Designing a minibinder against bacterial ribose 5-phosphate isomerase B

The surface that this binder covered on ribose 5-phosphate isomerase B ran from a small nonpolar patch between strands and a helix, across a charged helix end and loop, to the C-terminal helix, where leucines lay among acidic side chains.

Target sequence: MDKDKRIIIGSDHAAFELKEKIKDLLVGLDYEVEDAGTYSTTSVNYADFGKKVAKAVSDGTFDRGILLCGTGIGMSMQANRFKGVRAALCSDIFSVRMSRQHNDANILVMGGRVIGDILAFELVREWLDTPFEGGRHLDRILSLDEVG

Starting binder, 94 residues: VSDFDNYDEFSDDISNIRDELRRLILEVIKSHPDFPKLELYRSLQRVRRRLSRKYFRALKEAKNAGQDLSSARPELMAKFIAEFKEEVKKMLKQ

The binder's N-terminal loop placed Phe4 against target Ile8, Glu34 and Ala56. Its helix 1 ran past target Lys55, Asp59 and Lys83 toward Glu146, while helix 2 reached from target Leu138 back to Asp63. All structures and outcomes here were computed, and none was checked by experiment. Each mutant was compared with its parent, the best design up to that point.

1. The predicted outcome for lysine 30 to arginine, in helix 1, was a wash. Lys30 had formed a salt bridge with target Glu146, whereas arginine kept the charge but found no lasting partner. That bridge therefore seemed to contribute little. The parent was kept.

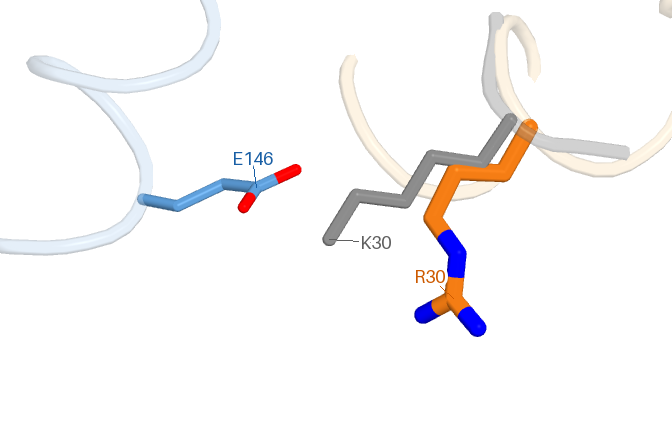
Lysine 30 to arginine, with the old side chain in gray, the new one in orange and target Glu146 in blue. Here and below, any dashes link polar atoms that lie close in one sampled model; a bond that most other predictions lack is treated as absent in the text.

2. For this binder, phenylalanine 4 to tryptophan with lysine 37 to histidine was predicted to hinder binding. Phe4 had rested on the nonpolar patch, and Lys37 in helix 2 had lain against target Leu138 while pairing with Asp139. The mutant could not be placed reliably and was dropped. The larger ring or the loss of a dependable positive charge could have been responsible.

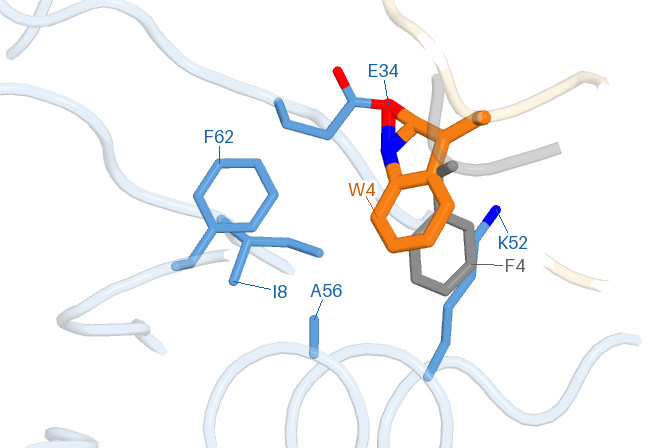
Phenylalanine 4 to tryptophan, beside target Ile8, Glu34, Ala56 and Phe62.

3. With phenylalanine 4 to glutamate and lysine 30 to histidine applied, modelled binding went down. No trustworthy arrangement emerged, and the parent stayed. Glutamate would have brought a negative charge beside target Ile8 and Glu34, a plausible mismatch, although its effect could not be separated from that of replacing the lysine paired with target Glu146.

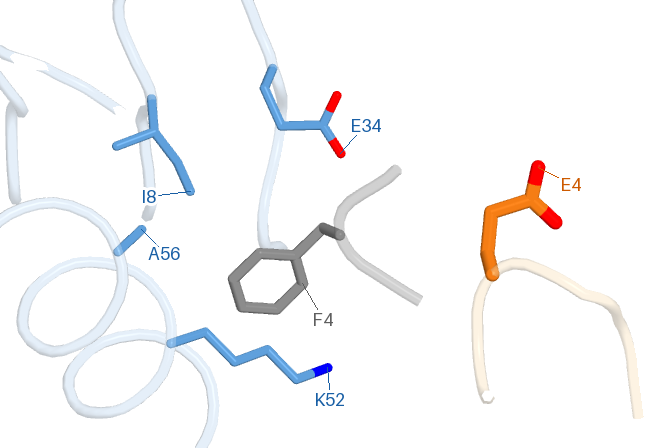
Phenylalanine 4 to glutamate, overlaid on the parent's pose near target Ile8, Glu34 and Ala56.

4. Serine 15 to phenylalanine was computed to be unfavorable. From helix 1, Ser15 had hydrogen-bonded to target Lys55 and Asp59. A bulky ring without a hydroxyl probably suited this polar spot poorly, though the mutant's position was too uncertain to show how. It was discarded.

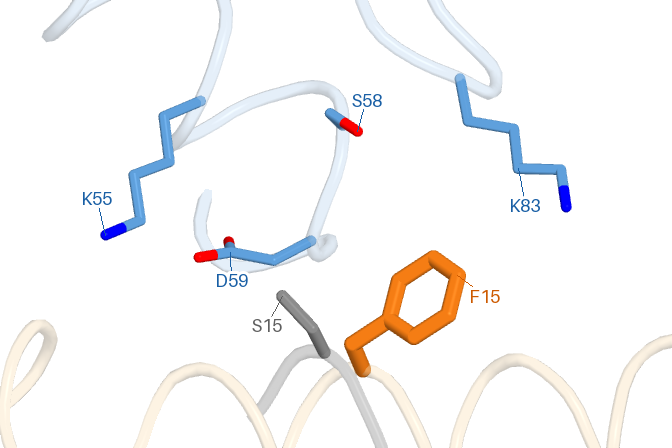
Serine 15 to phenylalanine, among target Lys55, Ser58, Asp59 and Lys83.

5. The leucine 26 to glutamine mutant looked, in prediction, like a worse binder than the parent. Leu26 in helix 1 had leaned on target Glu146, and the mutant had no dependable docking geometry. Lost packing may have mattered in this parent, but the contacts did not settle the cause. Leucine was retained.

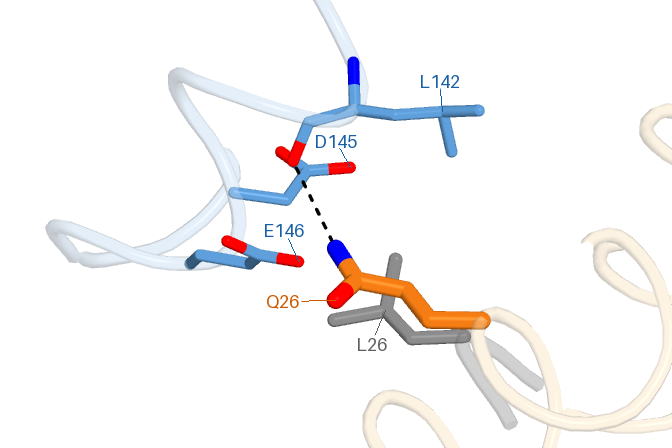
Leucine 26 to glutamine, near target Leu142, Asp145 and Glu146.

6. Arginine 42 to glutamine pushed predicted binding sharply upward. This helix 2 position only grazed the target, at Met1 before and Phe132 afterward, so its own contacts did not explain the gain. Elsewhere, binder Ser11 gained a backbone hydrogen bond with target Lys55, and binder Arg53 settled against target Thr61, although binder Arg18 came near the similarly charged target Lys83. Removing a peripheral charge may have let the helices seat better. This mutant became the parent.

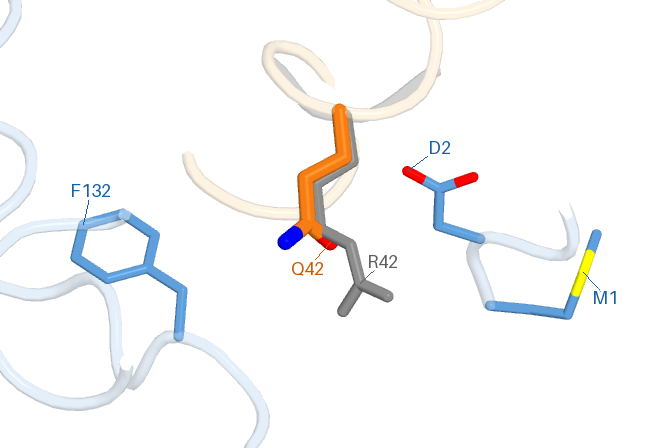
Arginine 42 to glutamine, with target Met1, Asp2 and Phe132.

7. The computed outcome for isoleucine 14 to valine, leucine 26 to aspartate and tyrosine 41 to arginine was a large loss. The original side chains had packed, respectively, against target Asp59, against Asp145 and Glu146, and against Leu138 and Leu142. The mutant had no convincing placement and was rejected. Aspartate facing acids and arginine facing leucines were both plausible liabilities.

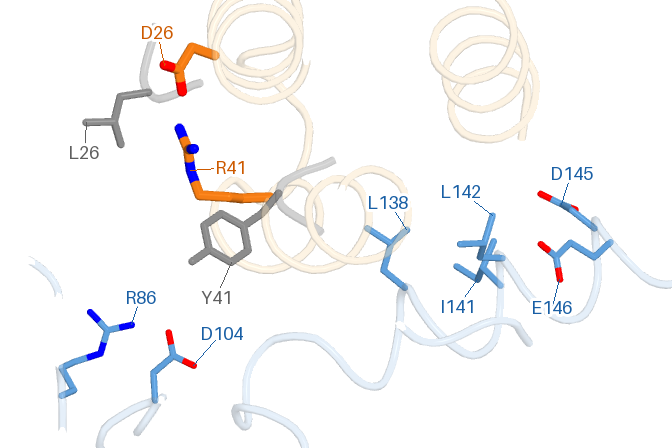
Tyrosine 41 to arginine and leucine 26 to aspartate, with target Leu138, Leu142, Asp145 and Glu146.

8. Together, tyrosine 7 to lysine, lysine 37 to glutamine and arginine 49 to methionine greatly hindered modelled binding. Tyr7 in helix 1 had hydrogen-bonded to target Asp59 and Thr61. In helix 2, Lys37 had paired with target Asp139, and Arg49 with target Asp2, Asp4 and Asp63. Neutral replacements could not supply those salt bridges, but with the complex unresolved, no single substitution could be blamed. The parent stood.

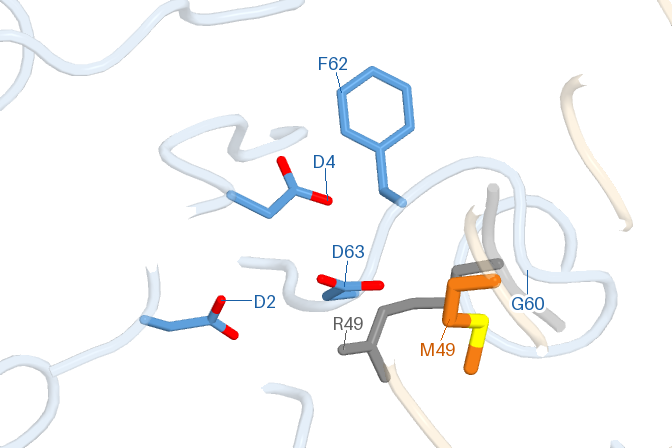
Arginine 49 to methionine, near target Asp2, Asp4, Gly60 and Asp63.

9. When isoleucine 14 to tryptophan and arginine 49 to asparagine were applied, expected binding fell steeply. The mutant lacked a reliable fit and was set aside. Tryptophan may have crowded target Asp59, where Ile14 had rested, while the short, neutral asparagine probably could not replace arginine among the target's aspartates.

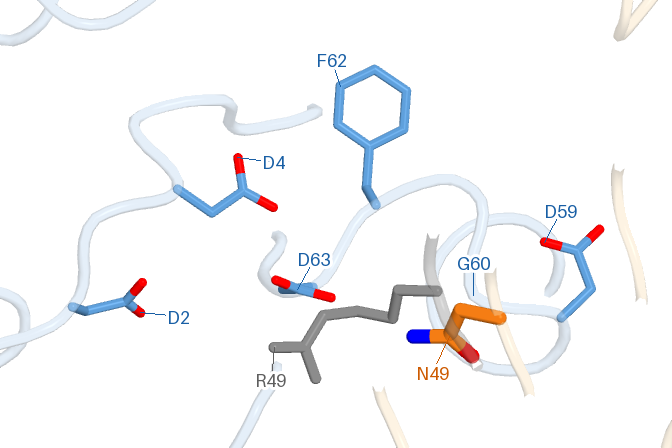
Arginine 49 to asparagine, beside target Asp2, Asp4 and Asp63.

10. Serine 11 to valine, in helix 1, was predicted to be strongly unfavorable. Serine's side-chain and backbone hydrogen bonding with target Lys55 gave way to simple packing, and binder Tyr7 lost its packing against target Thr61. Because the substitution came alone, it suggested that nonpolar contact was a poor exchange for hydrogen bonding here. Serine stayed.

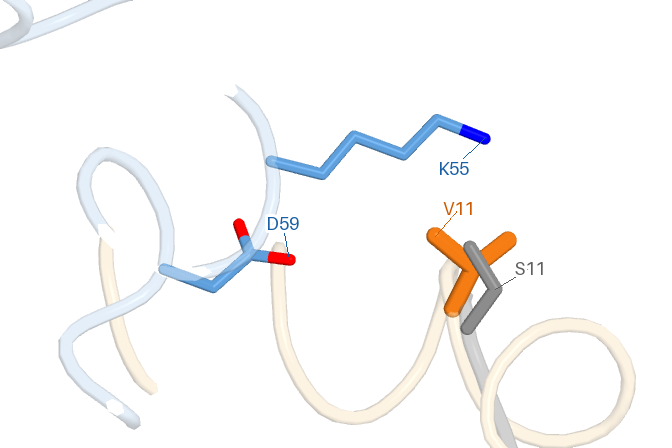
Serine 11 to valine, next to target Lys55 and Asp59.

11. The mutant carrying phenylalanine 4 to methionine and glutamate 39 to proline was modelled as a better binder than the parent. Methionine touched the same target residues as the ring had: Ile8, Glu34, Ala56 and Phe62. Position 39, early in helix 2, made no persistent contact in either form, and binder Tyr7 stopped packing against target Lys55. A more adaptable side chain or an altered helix start might have helped, but the contacts did not distinguish them. Both substitutions were carried forward.

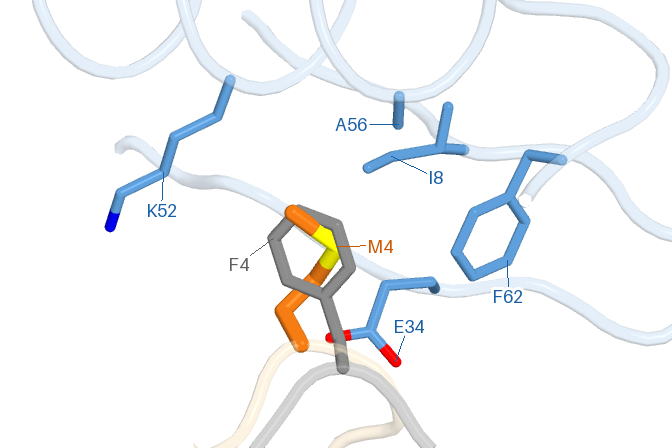
Phenylalanine 4 to methionine, with target Ile8, Glu34, Ala56 and Phe62.

12. Serine 11 to valine with serine 15 to phenylalanine pushed computed binding far downward. Both serines had hydrogen-bonded to target Lys55, and without their hydroxyls no clear binding mode appeared. This agreed with the earlier result for each substitution alone, and the parent was kept.

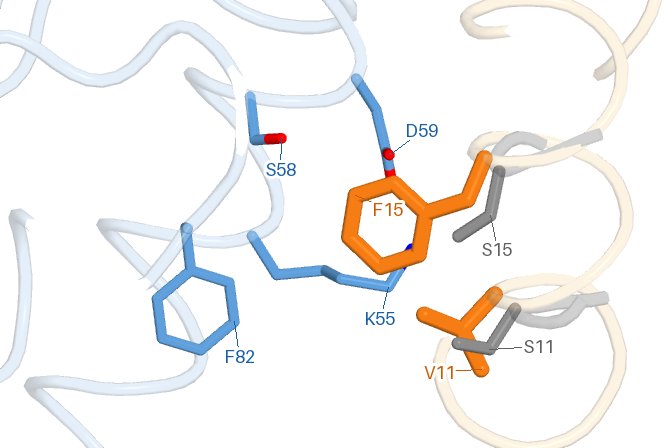
Serine 15 to phenylalanine and serine 11 to valine, overlaid on the parent's pose near target Lys55, Ser58 and Asp59.

13. The predicted outcome for isoleucine 14 to leucine, leucine 26 to glutamine and serine 52 to alanine was a gain. Leu14 reached target Thr61 as well as Asp59. Gln26 exchanged packing on target Asp145 and Glu146 for a hydrogen bond to the Leu142 backbone. Ala52 in helix 2 gave up a hydrogen bond to the target Asp59 backbone and nestled against Gly60. Binder Tyr7 also shifted its packing from target Asp59 to Ala56, and binder Arg22 met target Lys83. Glutamine 26 had been unfavorable alone, so its effect either depended on context or was outweighed. All three substitutions entered the parent.

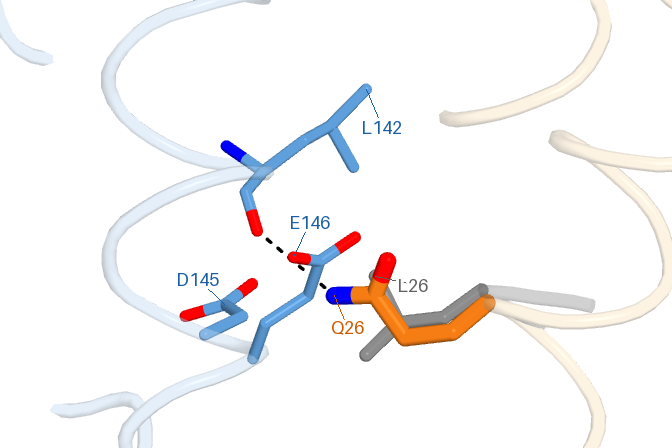
Leucine 26 to glutamine, alongside target Leu142, Asp145 and Glu146.

14. For this binder, arginine 53 to lysine severely hindered predicted binding. Arg53 in helix 2 had lain against target Thr61 and Arg6, despite the latter's like charge. Lysine lost the packing on Arg6 but formed salt bridges with target Asp4 and Asp63. Meanwhile, binder Arg49 lost its bridge to target Asp4, and binder Asp3 left target Phe62. The new pairings may have come at the expense of a better surrounding network. Arginine was retained.

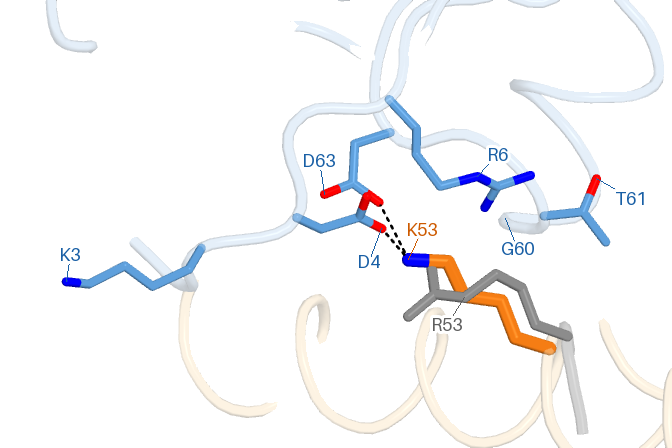
Arginine 53 to lysine, among target Asp4, Arg6, Thr61 and Asp63.

15. With arginine 49 to histidine and arginine 53 to leucine applied, modelled binding dropped a long way. Arg49 had bridged to target Asp4 and Asp63, and Arg53 had covered target Arg6 and Thr61. The shorter, largely uncharged replacements probably could not maintain that network, although their placement remained uncertain. Neither was adopted.

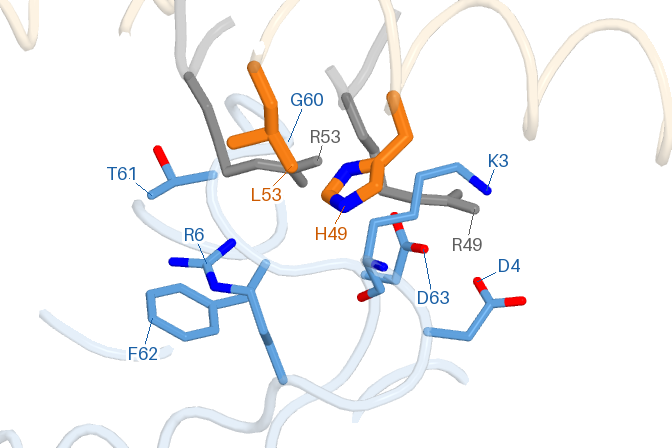
Arginine 49 to histidine and arginine 53 to leucine, near target Asp4, Arg6, Thr61 and Asp63.

16. Aspartate 3 to glutamate with glutamine 26 to leucine had essentially no effect on predicted binding. In the binder's loop, Glu3 preserved the salt bridge to target Arg6, the backbone hydrogen bond with Glu34 and the packing on Phe62. Leu26 traded the hydrogen bond to target Leu142 for renewed packing on Asp145 and Glu146. Both exchanges seemed tolerable, unless their effects cancelled. The parent was unchanged.

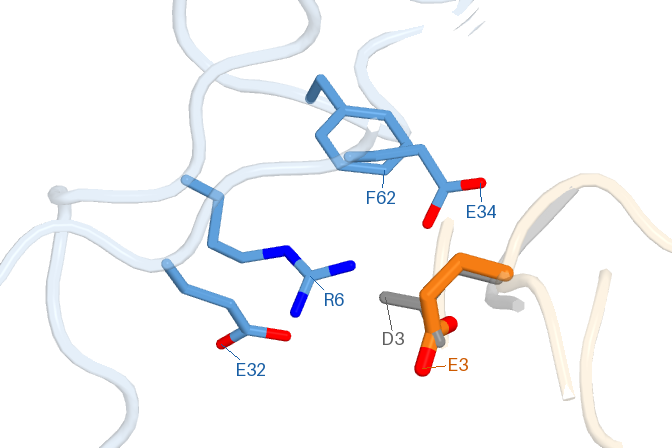
Aspartate 3 to glutamate, with target Arg6, Glu32, Glu34 and Phe62.

17. The mutant with arginine 18 to valine, arginine 22 to isoleucine and isoleucine 29 to leucine looked like a far worse binder in prediction. Along helix 1, Arg18 had bonded to target Ser58 and Asp59, Arg22 to target Asp145 and the Gly148 backbone, and Ile29 had touched target Leu142. No credible complex emerged, and the parent stayed. Losing the arginines' reach and charge was a likely cause, though it was not isolated.

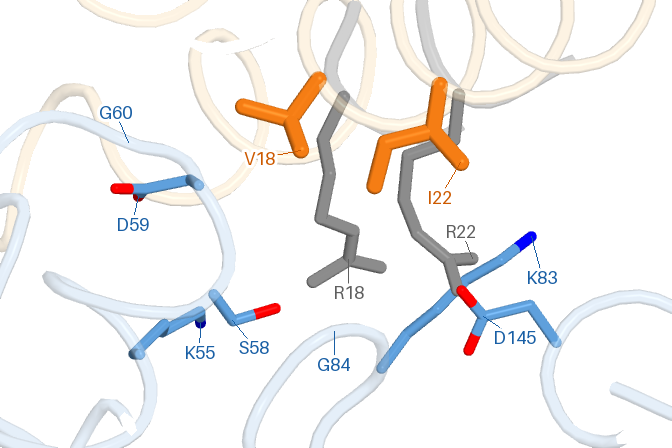
Arginine 18 to valine and arginine 22 to isoleucine, near target Ser58, Asp59, Lys83 and Asp145.

18. Methionine 4 to threonine with leucine 38 to isoleucine pushed expected binding sharply downward. Met4 had covered target Ile8, Glu34 and Ala56, while Leu38 in helix 2 had met target Phe132, Gly134 and Leu138. Both replacements branch close to the backbone and may have fitted these patches poorly, but the mutant could not be positioned with any certainty. It was dropped.

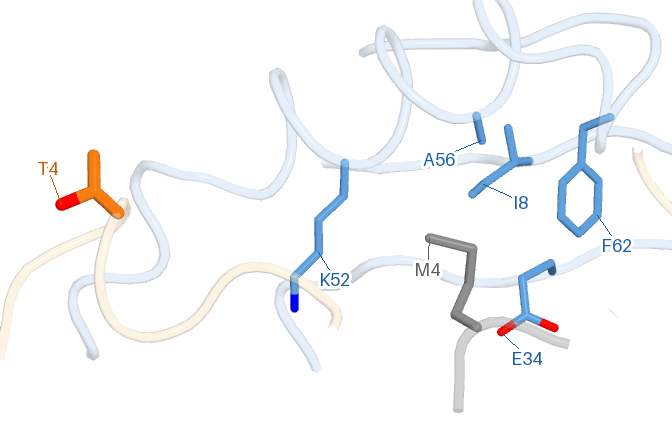
Methionine 4 to threonine, overlaid on the parent's pose beside target Ile8, Glu34 and Ala56.

The best design overall was mutant 13, which carried Met4, Leu14, Gln26, Pro39, Gln42 and Ala52. It had a confidently modelled interface and was predicted to bind far better than the starting design.

Final sequence: VSDMDNYDEFSDDLSNIRDELRRLIQEVIKSHPDFPKLPLYQSLQRVRRRLARKYFRALKEAKNAGQDLSSARPELMAKFIAEFKEEVKKMLKQ

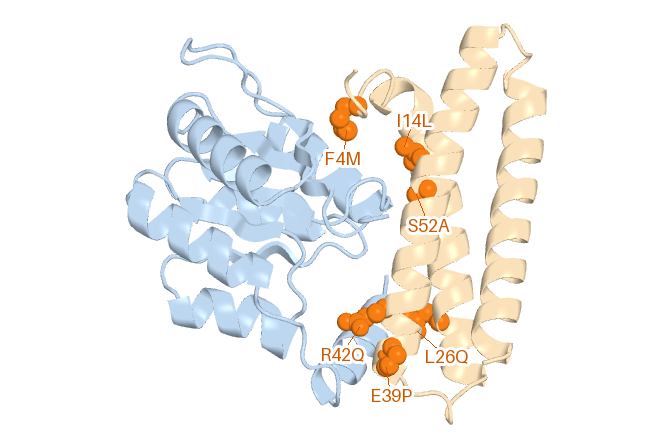
The whole final complex, with the target in pale blue, the binder in pale orange and the side chains that differ from the start as orange spheres.

The predictions favored nonpolar packing at the ends of the site and polar contacts between them. At one end, binder position 4 suited methionine or phenylalanine against target Ile8 and Ala56. At the other, binder Ile29, Leu38 and Tyr41 covered the patch around target Leu138 and Leu142. Binder Arg18, Arg22, Lys37 and Arg49 supplied long, positive side chains for the target's aspartates. All of these preferences came from combined substitutions. Single substitutions gave firmer support to small, hydrogen-bonding serines at 11 and 15 facing target Lys55, to arginine over lysine at 53, and to glutamine over arginine at the peripheral position 42. Position 30 accepted lysine or arginine, and position 26 accepted leucine or, depending on context, glutamine. The predictions disfavored nonpolar replacements for those serines, along with mutants that removed the interface arginines or set acidic side chains against the target's own acids.